A lone tryptophan sits in a loop near the amino terminus of our target, a plasmid stabilization protein from Kribbella. From there the site extends through lysines and prolines to two helices, one bearing a row of acidic side chains, the other a tyrosine, an asparagine and a small nonpolar patch.

This was the target: MAWGEKKPPRAVRKAEAKLDAAERRRDDTADNGREMRQQMRGTSQIHQTIRSGNAANRSAAKGVKRAERDYNNAVKKAAEKAAKKGRG

And this was the starting design, a helical minibinder of 89 residues: SAAEAVARALRDIRRLFERAIRRIRRLESLSDREAAYRIMIQLIKARVREELERIRRRNGGPDEALRRFEDEANQLFEDFFREVDRLLA

All structures were computed, and it was calculation, not experiment, that decided whether a change strengthened binding, weakened it or left it alone. A script chose the substitutions, always in the binder, and made each variant from the best design so far, which I will call the template.

We begin with E4R + Q42E. Binder Glu4 had no lasting contact with the target, while Gln42 lay against Lys6 and Pro8 of the target's loop. Predicted binding was weaker, and the starting design remained the template. The variant could not be placed reliably on the target, so there were no new contacts to explain the loss.

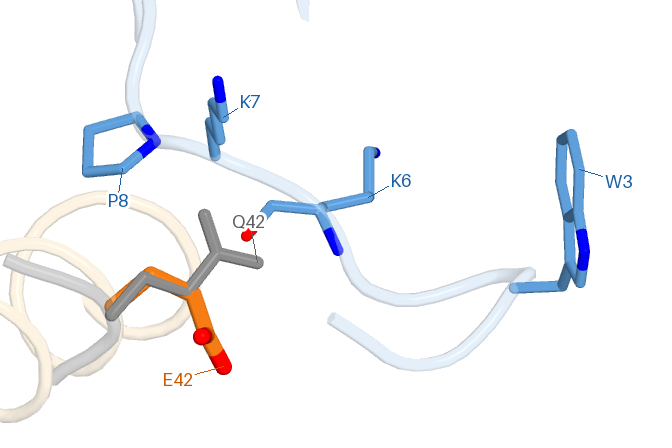
Q42E beside target Trp3, Lys6, Lys7 and Pro8, with the old side chain gray, the new one orange and target residues blue. Each close-up shows one of several predicted models, with close polar atoms joined by dashes; the description keeps to bonds found in a majority of the models.

Next came R15H + R23N, both in the binder's first helix. Arg15 formed a salt bridge with target Asp27 but also sat near target Arg26, a like charge. Arg23 touched target Asn72 and Val75 and hydrogen bonded to the Asn72 backbone. The variant outperformed the template in silico by a wide margin and replaced it. His15 now hydrogen bonded to target Glu23, and Asn23 lay against target Tyr71 and Asn72, hydrogen bonding to the latter. Relief of charge repulsion and the fit of a shorter polar side chain may both have helped, though their shares could not be separated.

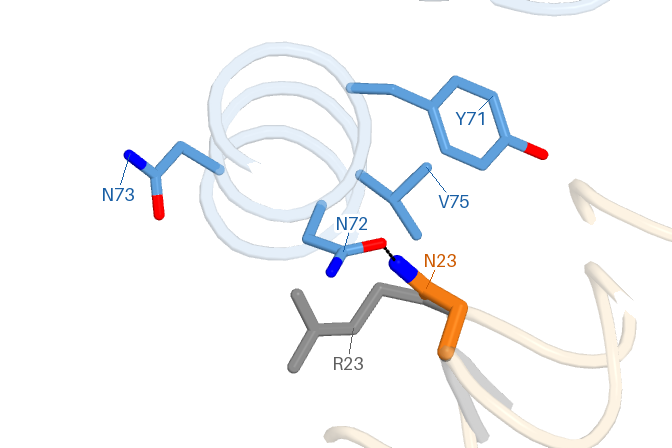
R23N with target Tyr71, Asn72 and Val75.

In R26G + A36H, the binder's Arg26 had been paired with target Glu68, and Ala36 had only grazed target Val75 and Ala79. The change was computed to be unfavorable and was dropped. His36 reached target Asn72 and Val75, but the binder shifted, Gly26 made no steady contact, and binder Arg22 also lost its salt bridge to Glu68. The new packing apparently did not repay the lost charge pairing, and glycine may have loosened the helix.

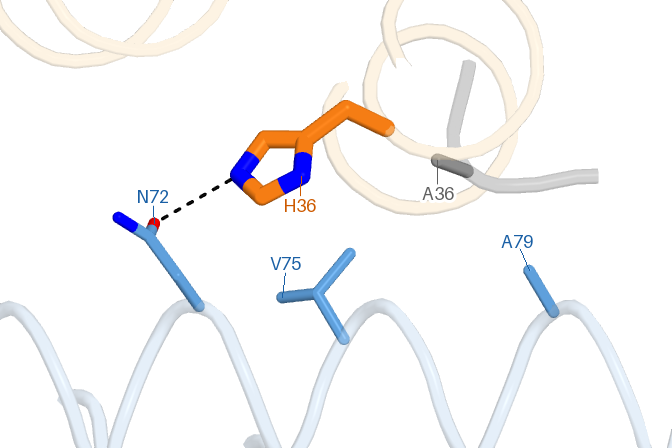
A36H with target Asn72, Val75 and Ala79.

N23Q + I39V lengthened the amide that bonded to target Asn72 and shortened the isoleucine resting on target Ala78. Predicted affinity was far lower, and no dependable complex emerged. Each side chain changed by just one carbon, which suggests that reach mattered at one or both positions.

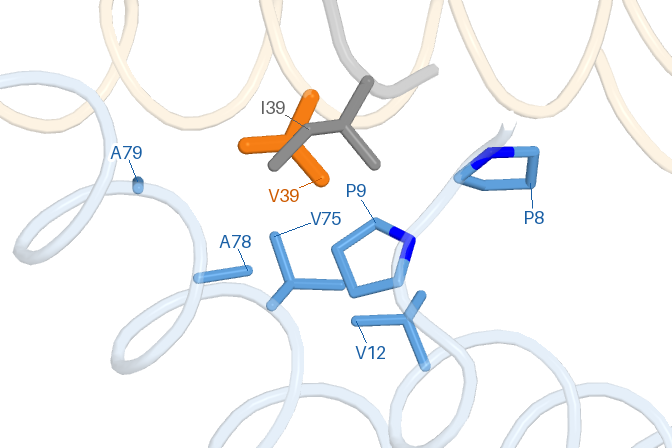
I39V amid target Pro9, Val12, Val75, Ala78 and Ala79.

A46G + R47T altered neighbors in the binder's second helix, where Ala46 had no steady partner and Arg47 formed a salt bridge with target Asp20. This variant badly underperformed in silico, and its placement was uncertain. Threonine cannot replace arginine's charge, and both new residues favor helices less than the old ones, so either effect could have been responsible.

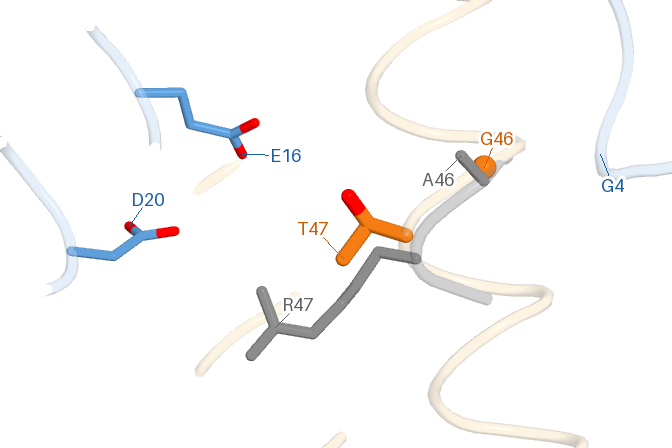
A46G and R47T with target Gly4, Glu16 and Asp20.

Then came N23M + L43F. Asn23 held the hydrogen bond to target Asn72, and Leu43 nestled among target Pro8, Val12, Glu16 and Tyr71. The pair was computed to be strongly unfavorable, with no trustworthy arrangement of the chains. Methionine lacks asparagine's hydrogen bonding amide, a plausible cause, although this variant alone could not clear the phenylalanine.

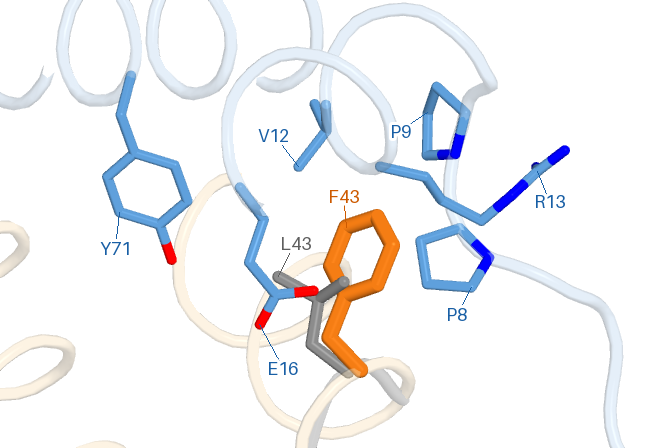
L43F, with the variant laid onto the earlier design's pose, near target Pro8, Val12, Glu16 and Tyr71.

M40Y + Q42R replaced a methionine lying against target Tyr71 and Val75 and a glutamine touching target Pro8. Predicted binding was much weaker. With no reliable complex, we can only infer that a rigid ring crowded the target helix, or that arginine was unwelcome beside the loop's lysines.

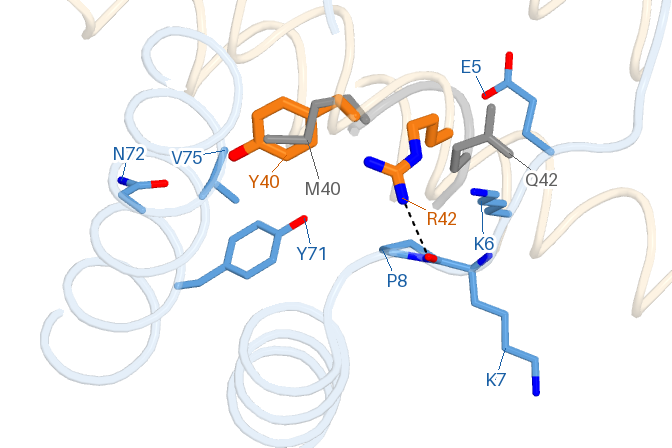
M40Y and Q42R with target Lys6, Lys7, Pro8, Tyr71 and Val75.

N23R + Q42E restored the original arginine in place of the asparagine at target Tyr71 and Asn72, and put a charge on the residue touching target Pro8. Computed affinity fell sharply, and the binder found no convincing position. The result fitted a preference for asparagine at 23, but Q42E had also appeared in an earlier loss.

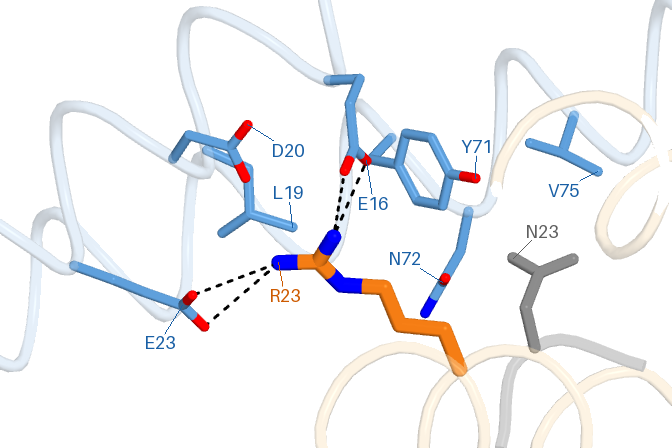
N23R with target Glu16, Asp20, Glu23, Tyr71 and Asn72.

L30F + A46Y placed aromatic rings at two binder positions that had no steady contact with the target. Predicted binding was stronger, and this became the template. Phe30 still had no partner, but Tyr46 lay along target Gly4, Lys6, Lys7 and Pro8. Binder Lys45 also gained a hydrogen bond from its backbone to that of Gly4, and binder Asp32 paired with target Lys76. A flat ring suits proline and the nonpolar stems of lysines, so tyrosine looked the likelier contributor, though it was not tested alone.

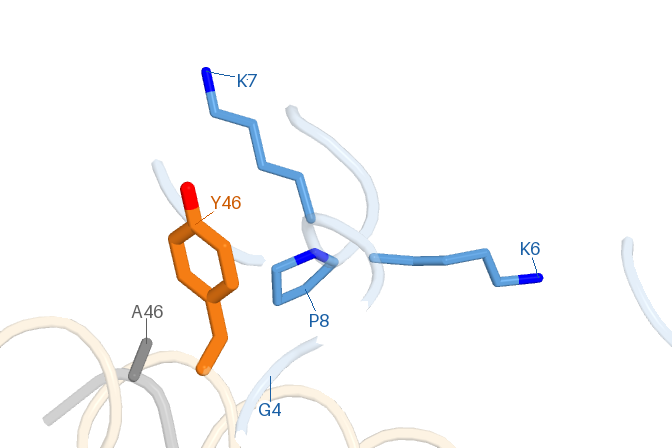
A46Y with target Gly4, Lys6, Lys7 and Pro8.

R49L + F81I took us to the target's amino terminus. Binder Arg49 touched target Trp3 and Gly4, hydrogen bonding to the Gly4 backbone, and Phe81 touched target Met1. Predicted affinity was essentially unchanged, so the template stayed. Leu49 kept the packing without the hydrogen bond, while Ile81 lost contact. Apparently neither that bond nor the Met1 contact was essential.

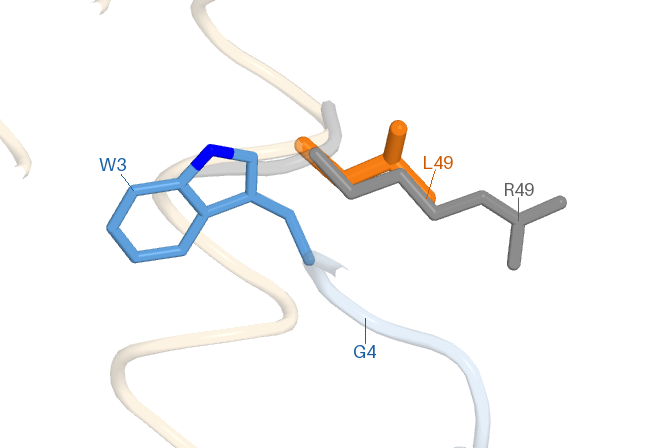
R49L with target Trp3 and Gly4.

Y46Q + E70Q exchanged the tyrosine spread along the target's loop and a glutamate in the binder's third helix that hydrogen bonded to target Trp3. The variant performed about as well as the template in silico and was not adopted. Gln46 only brushed target Pro8 and Arg13, and Gln70 had no steady partner. The binder shifted, however, bringing its Asn23 onto target Val75 and its Leu27 onto target Lys76. Those contacts may have compensated, which cautions us against treating the tyrosine as indispensable.

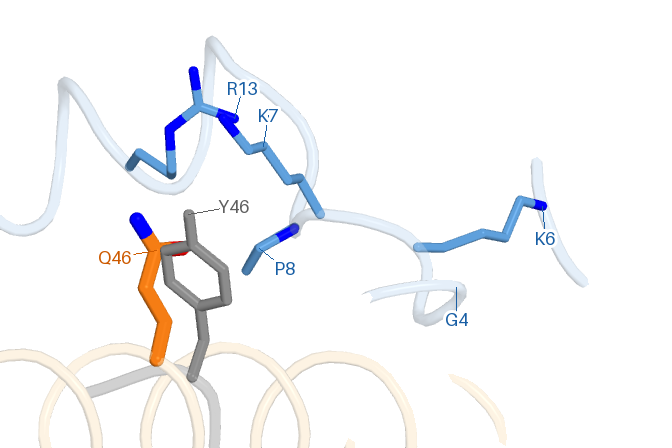
Y46Q with target Gly4, Lys6, Lys7, Pro8 and Arg13.

L43F + R49Q changed the leucine among target Pro8, Val12, Glu16 and Tyr71, along with the arginine on target Trp3 and Gly4. The pair was computed to be roughly neutral, and the template was retained. Phe43 settled against target Pro8, Pro9 and Val12, and Gln49 stayed on Trp3. A larger hydrophobic residue could evidently fit here, which pointed toward methionine as the trouble in N23M + L43F, although the template had since changed.

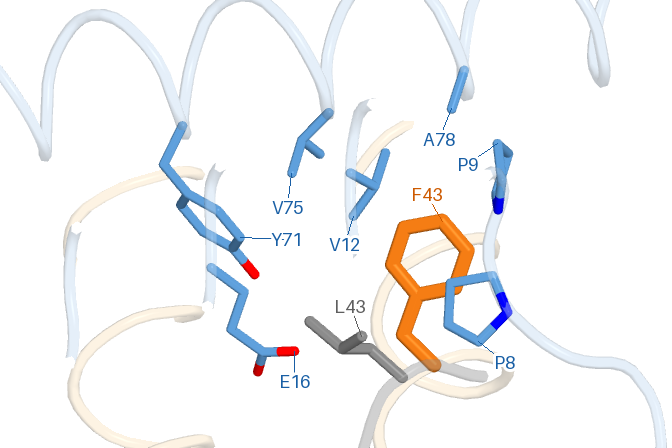
L43F with target Pro8, Pro9, Val12, Glu16 and Tyr71.

With R19K + L43G, that same leucine lost its side chain. Binder Arg19, meanwhile, had lain across target Leu19 and Tyr71 and formed salt bridges with target Asp20 and Glu23. Predicted binding was far weaker, with no credible placement. Glycine probably left a hollow in the nonpolar interface, and lysine, although positive, may not have spanned the acids as arginine's broad tip did.

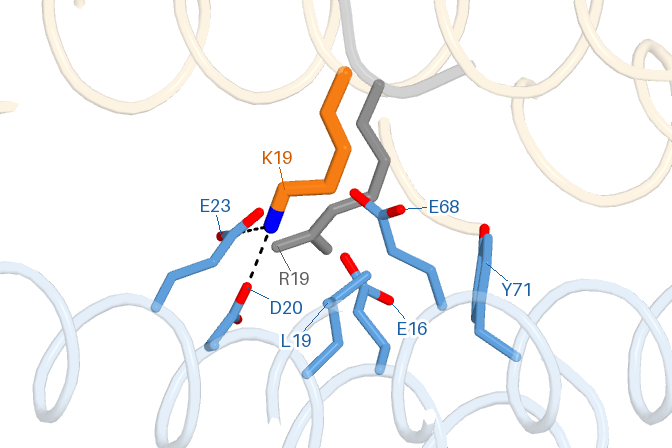
R19K with target Leu19, Asp20, Glu23 and Tyr71.

H15Q + Q42E replaced the histidine bonded to target Glu23 and the glutamine that, in this template, touched target Pro8 and hydrogen bonded to the backbone of target Lys7. The variant underperformed in silico. Gln15 had no lasting contact, and Glu42 merely skimmed target Lys6 and Pro8. Glutamate might seem attractive near lysines, but it cannot donate a hydrogen bond as glutamine can. Every variant carrying it had lost ground, though always alongside another substitution.

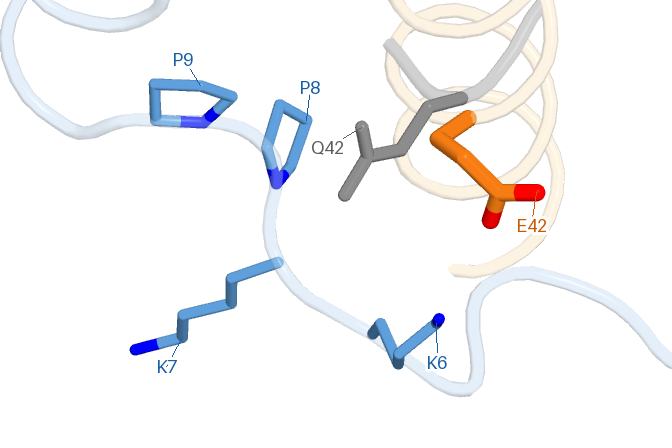
Q42E with target Lys6, Lys7, Pro8 and Pro9.

M40Q + L52V involved a methionine that by now only grazed target Tyr71 and Val75, and a leucine resting on target Trp3. Predicted affinity was higher, and the variant became the template. Gln40 hydrogen bonded to Tyr71, whereas Val52 scarcely reached Trp3. Trading a marginal nonpolar contact for a polar partner to the tyrosine plausibly helped, but the two substitutions were not separated.

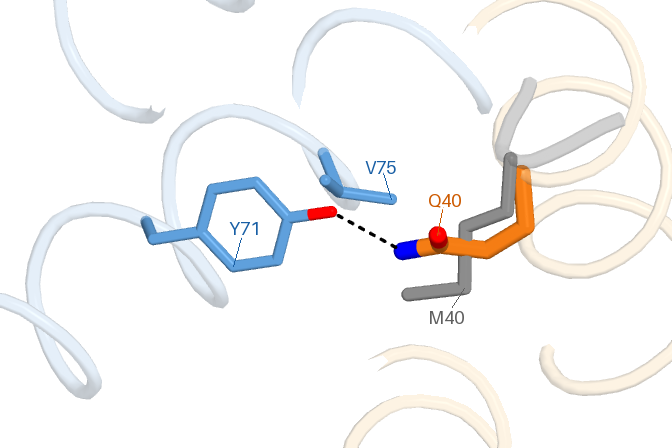
M40Q with target Tyr71 and Val75.

N23R + A73V followed. Binder Asn23 now bonded to target Asn72 and touched target Val75, and Ala73 lay against target Trp3. The change was computed to be highly unfavorable. Val73 kept the tryptophan contact, but Arg23 turned to target Leu19 and the acids Glu16, Asp20 and Glu23, while binder His15 and Arg19 lost their bonds to Glu23. The new salt bridges seemingly came at the expense of established partners.

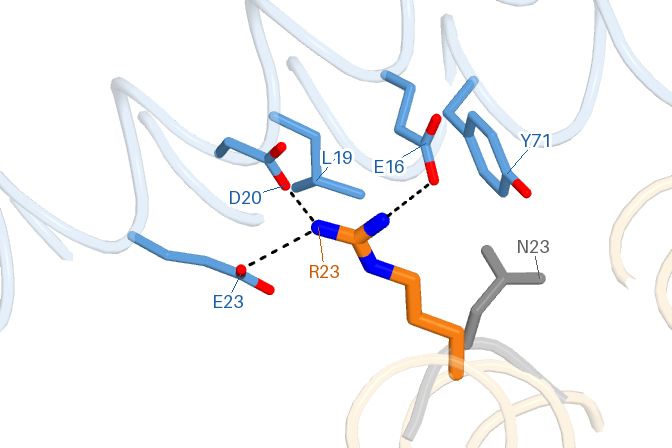
N23R, with the old binder laid onto the new pose, near target Glu16, Leu19, Asp20 and Glu23.

N23R + I44L combined replacement of the partner of target Asn72 with a mild change at Ile44, which had no steady target contact. Modelled binding was much weaker. Leu44 made no steady contact either, and Arg23 again joined the target's acidic row. Binder His15 lost target Glu23, and binder Arg19 left target Leu19 while gaining target Glu16, suggesting competition for one patch.

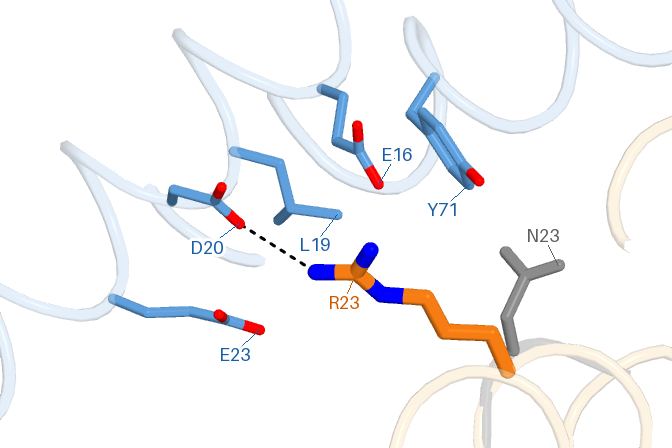
N23R near target Glu16, Asp20, Glu23 and Tyr71, with the old binder superimposed on the new pose.

I21R + N23R put arginines in place of Ile21, which had no regular target partner, and the asparagine at target Asn72 and Val75. The variant fell far short of the template in silico. Arg21 found no partner, and Arg23 engaged the same acids, with the same losses at binder His15 and Arg19. Such similar results with different companions made N23R the likely cause.

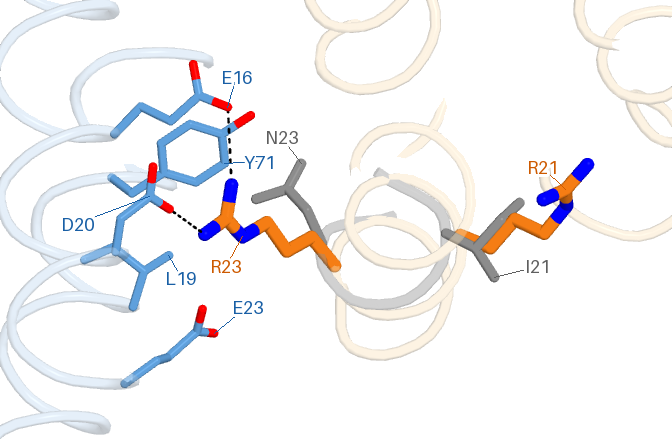
I21R and N23R, with the old binder laid onto the new pose, and target Glu16, Leu19, Asp20, Glu23 and Tyr71.

The best design therefore carried R15H + R23N + L30F + M40Q + A46Y + L52V. Its predicted binding was far stronger than that of the starting design, and its interface was modelled with confidence.

This was its sequence: SAAEAVARALRDIRHLFERAIRNIRRLESFSDREAAYRIQIQLIKYRVREEVERIRRRNGGPDEALRRFEDEANQLFEDFFREVDRLLA

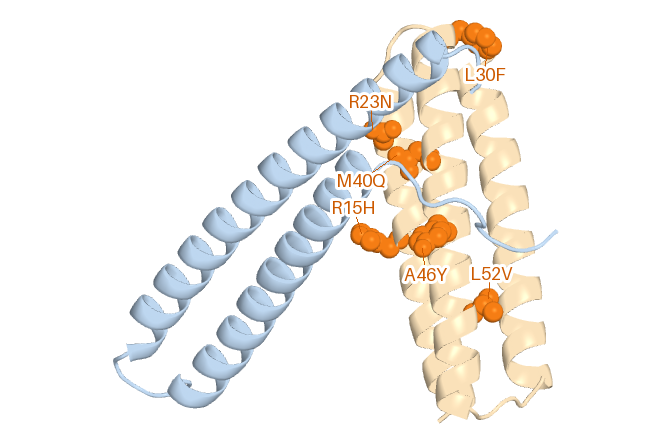
The whole final complex, with the target pale blue, the binder pale orange and side chains that differ from the start as orange spheres.

So what did this target want? Along its acidic helix, the predictions favored binder arginines at 19 and 47 facing target Glu16, Asp20 and Glu23, with a histidine at 15 bonding to Glu23. At the other target helix they favored neutral amides, binder Asn23 for target Asn72 and binder Gln40 for target Tyr71, while binder Arg22 paired with target Glu68. The nonpolar surface suited isoleucine at binder position 39 and leucine, or perhaps phenylalanine, at 43.

Along the target's loop, the predictions favored binder Gln42 for its bond to the backbone, and Tyr46 for packing, though glutamine could stand in there. Target Trp3 was surrounded by binder Val48, Arg49, Glu70, Ala73, Asn74 and Phe77, a region that tolerated several substitutions.

The things to avoid, all judged from paired substitutions, were glycine in the binder's interface helices, a charge at 42, loss of arginine at 19 or 47, smaller side chains at 39 or 43, and above all replacement of Asn23. Arginine there could form new salt bridges, yet the predictions consistently favored the small amide.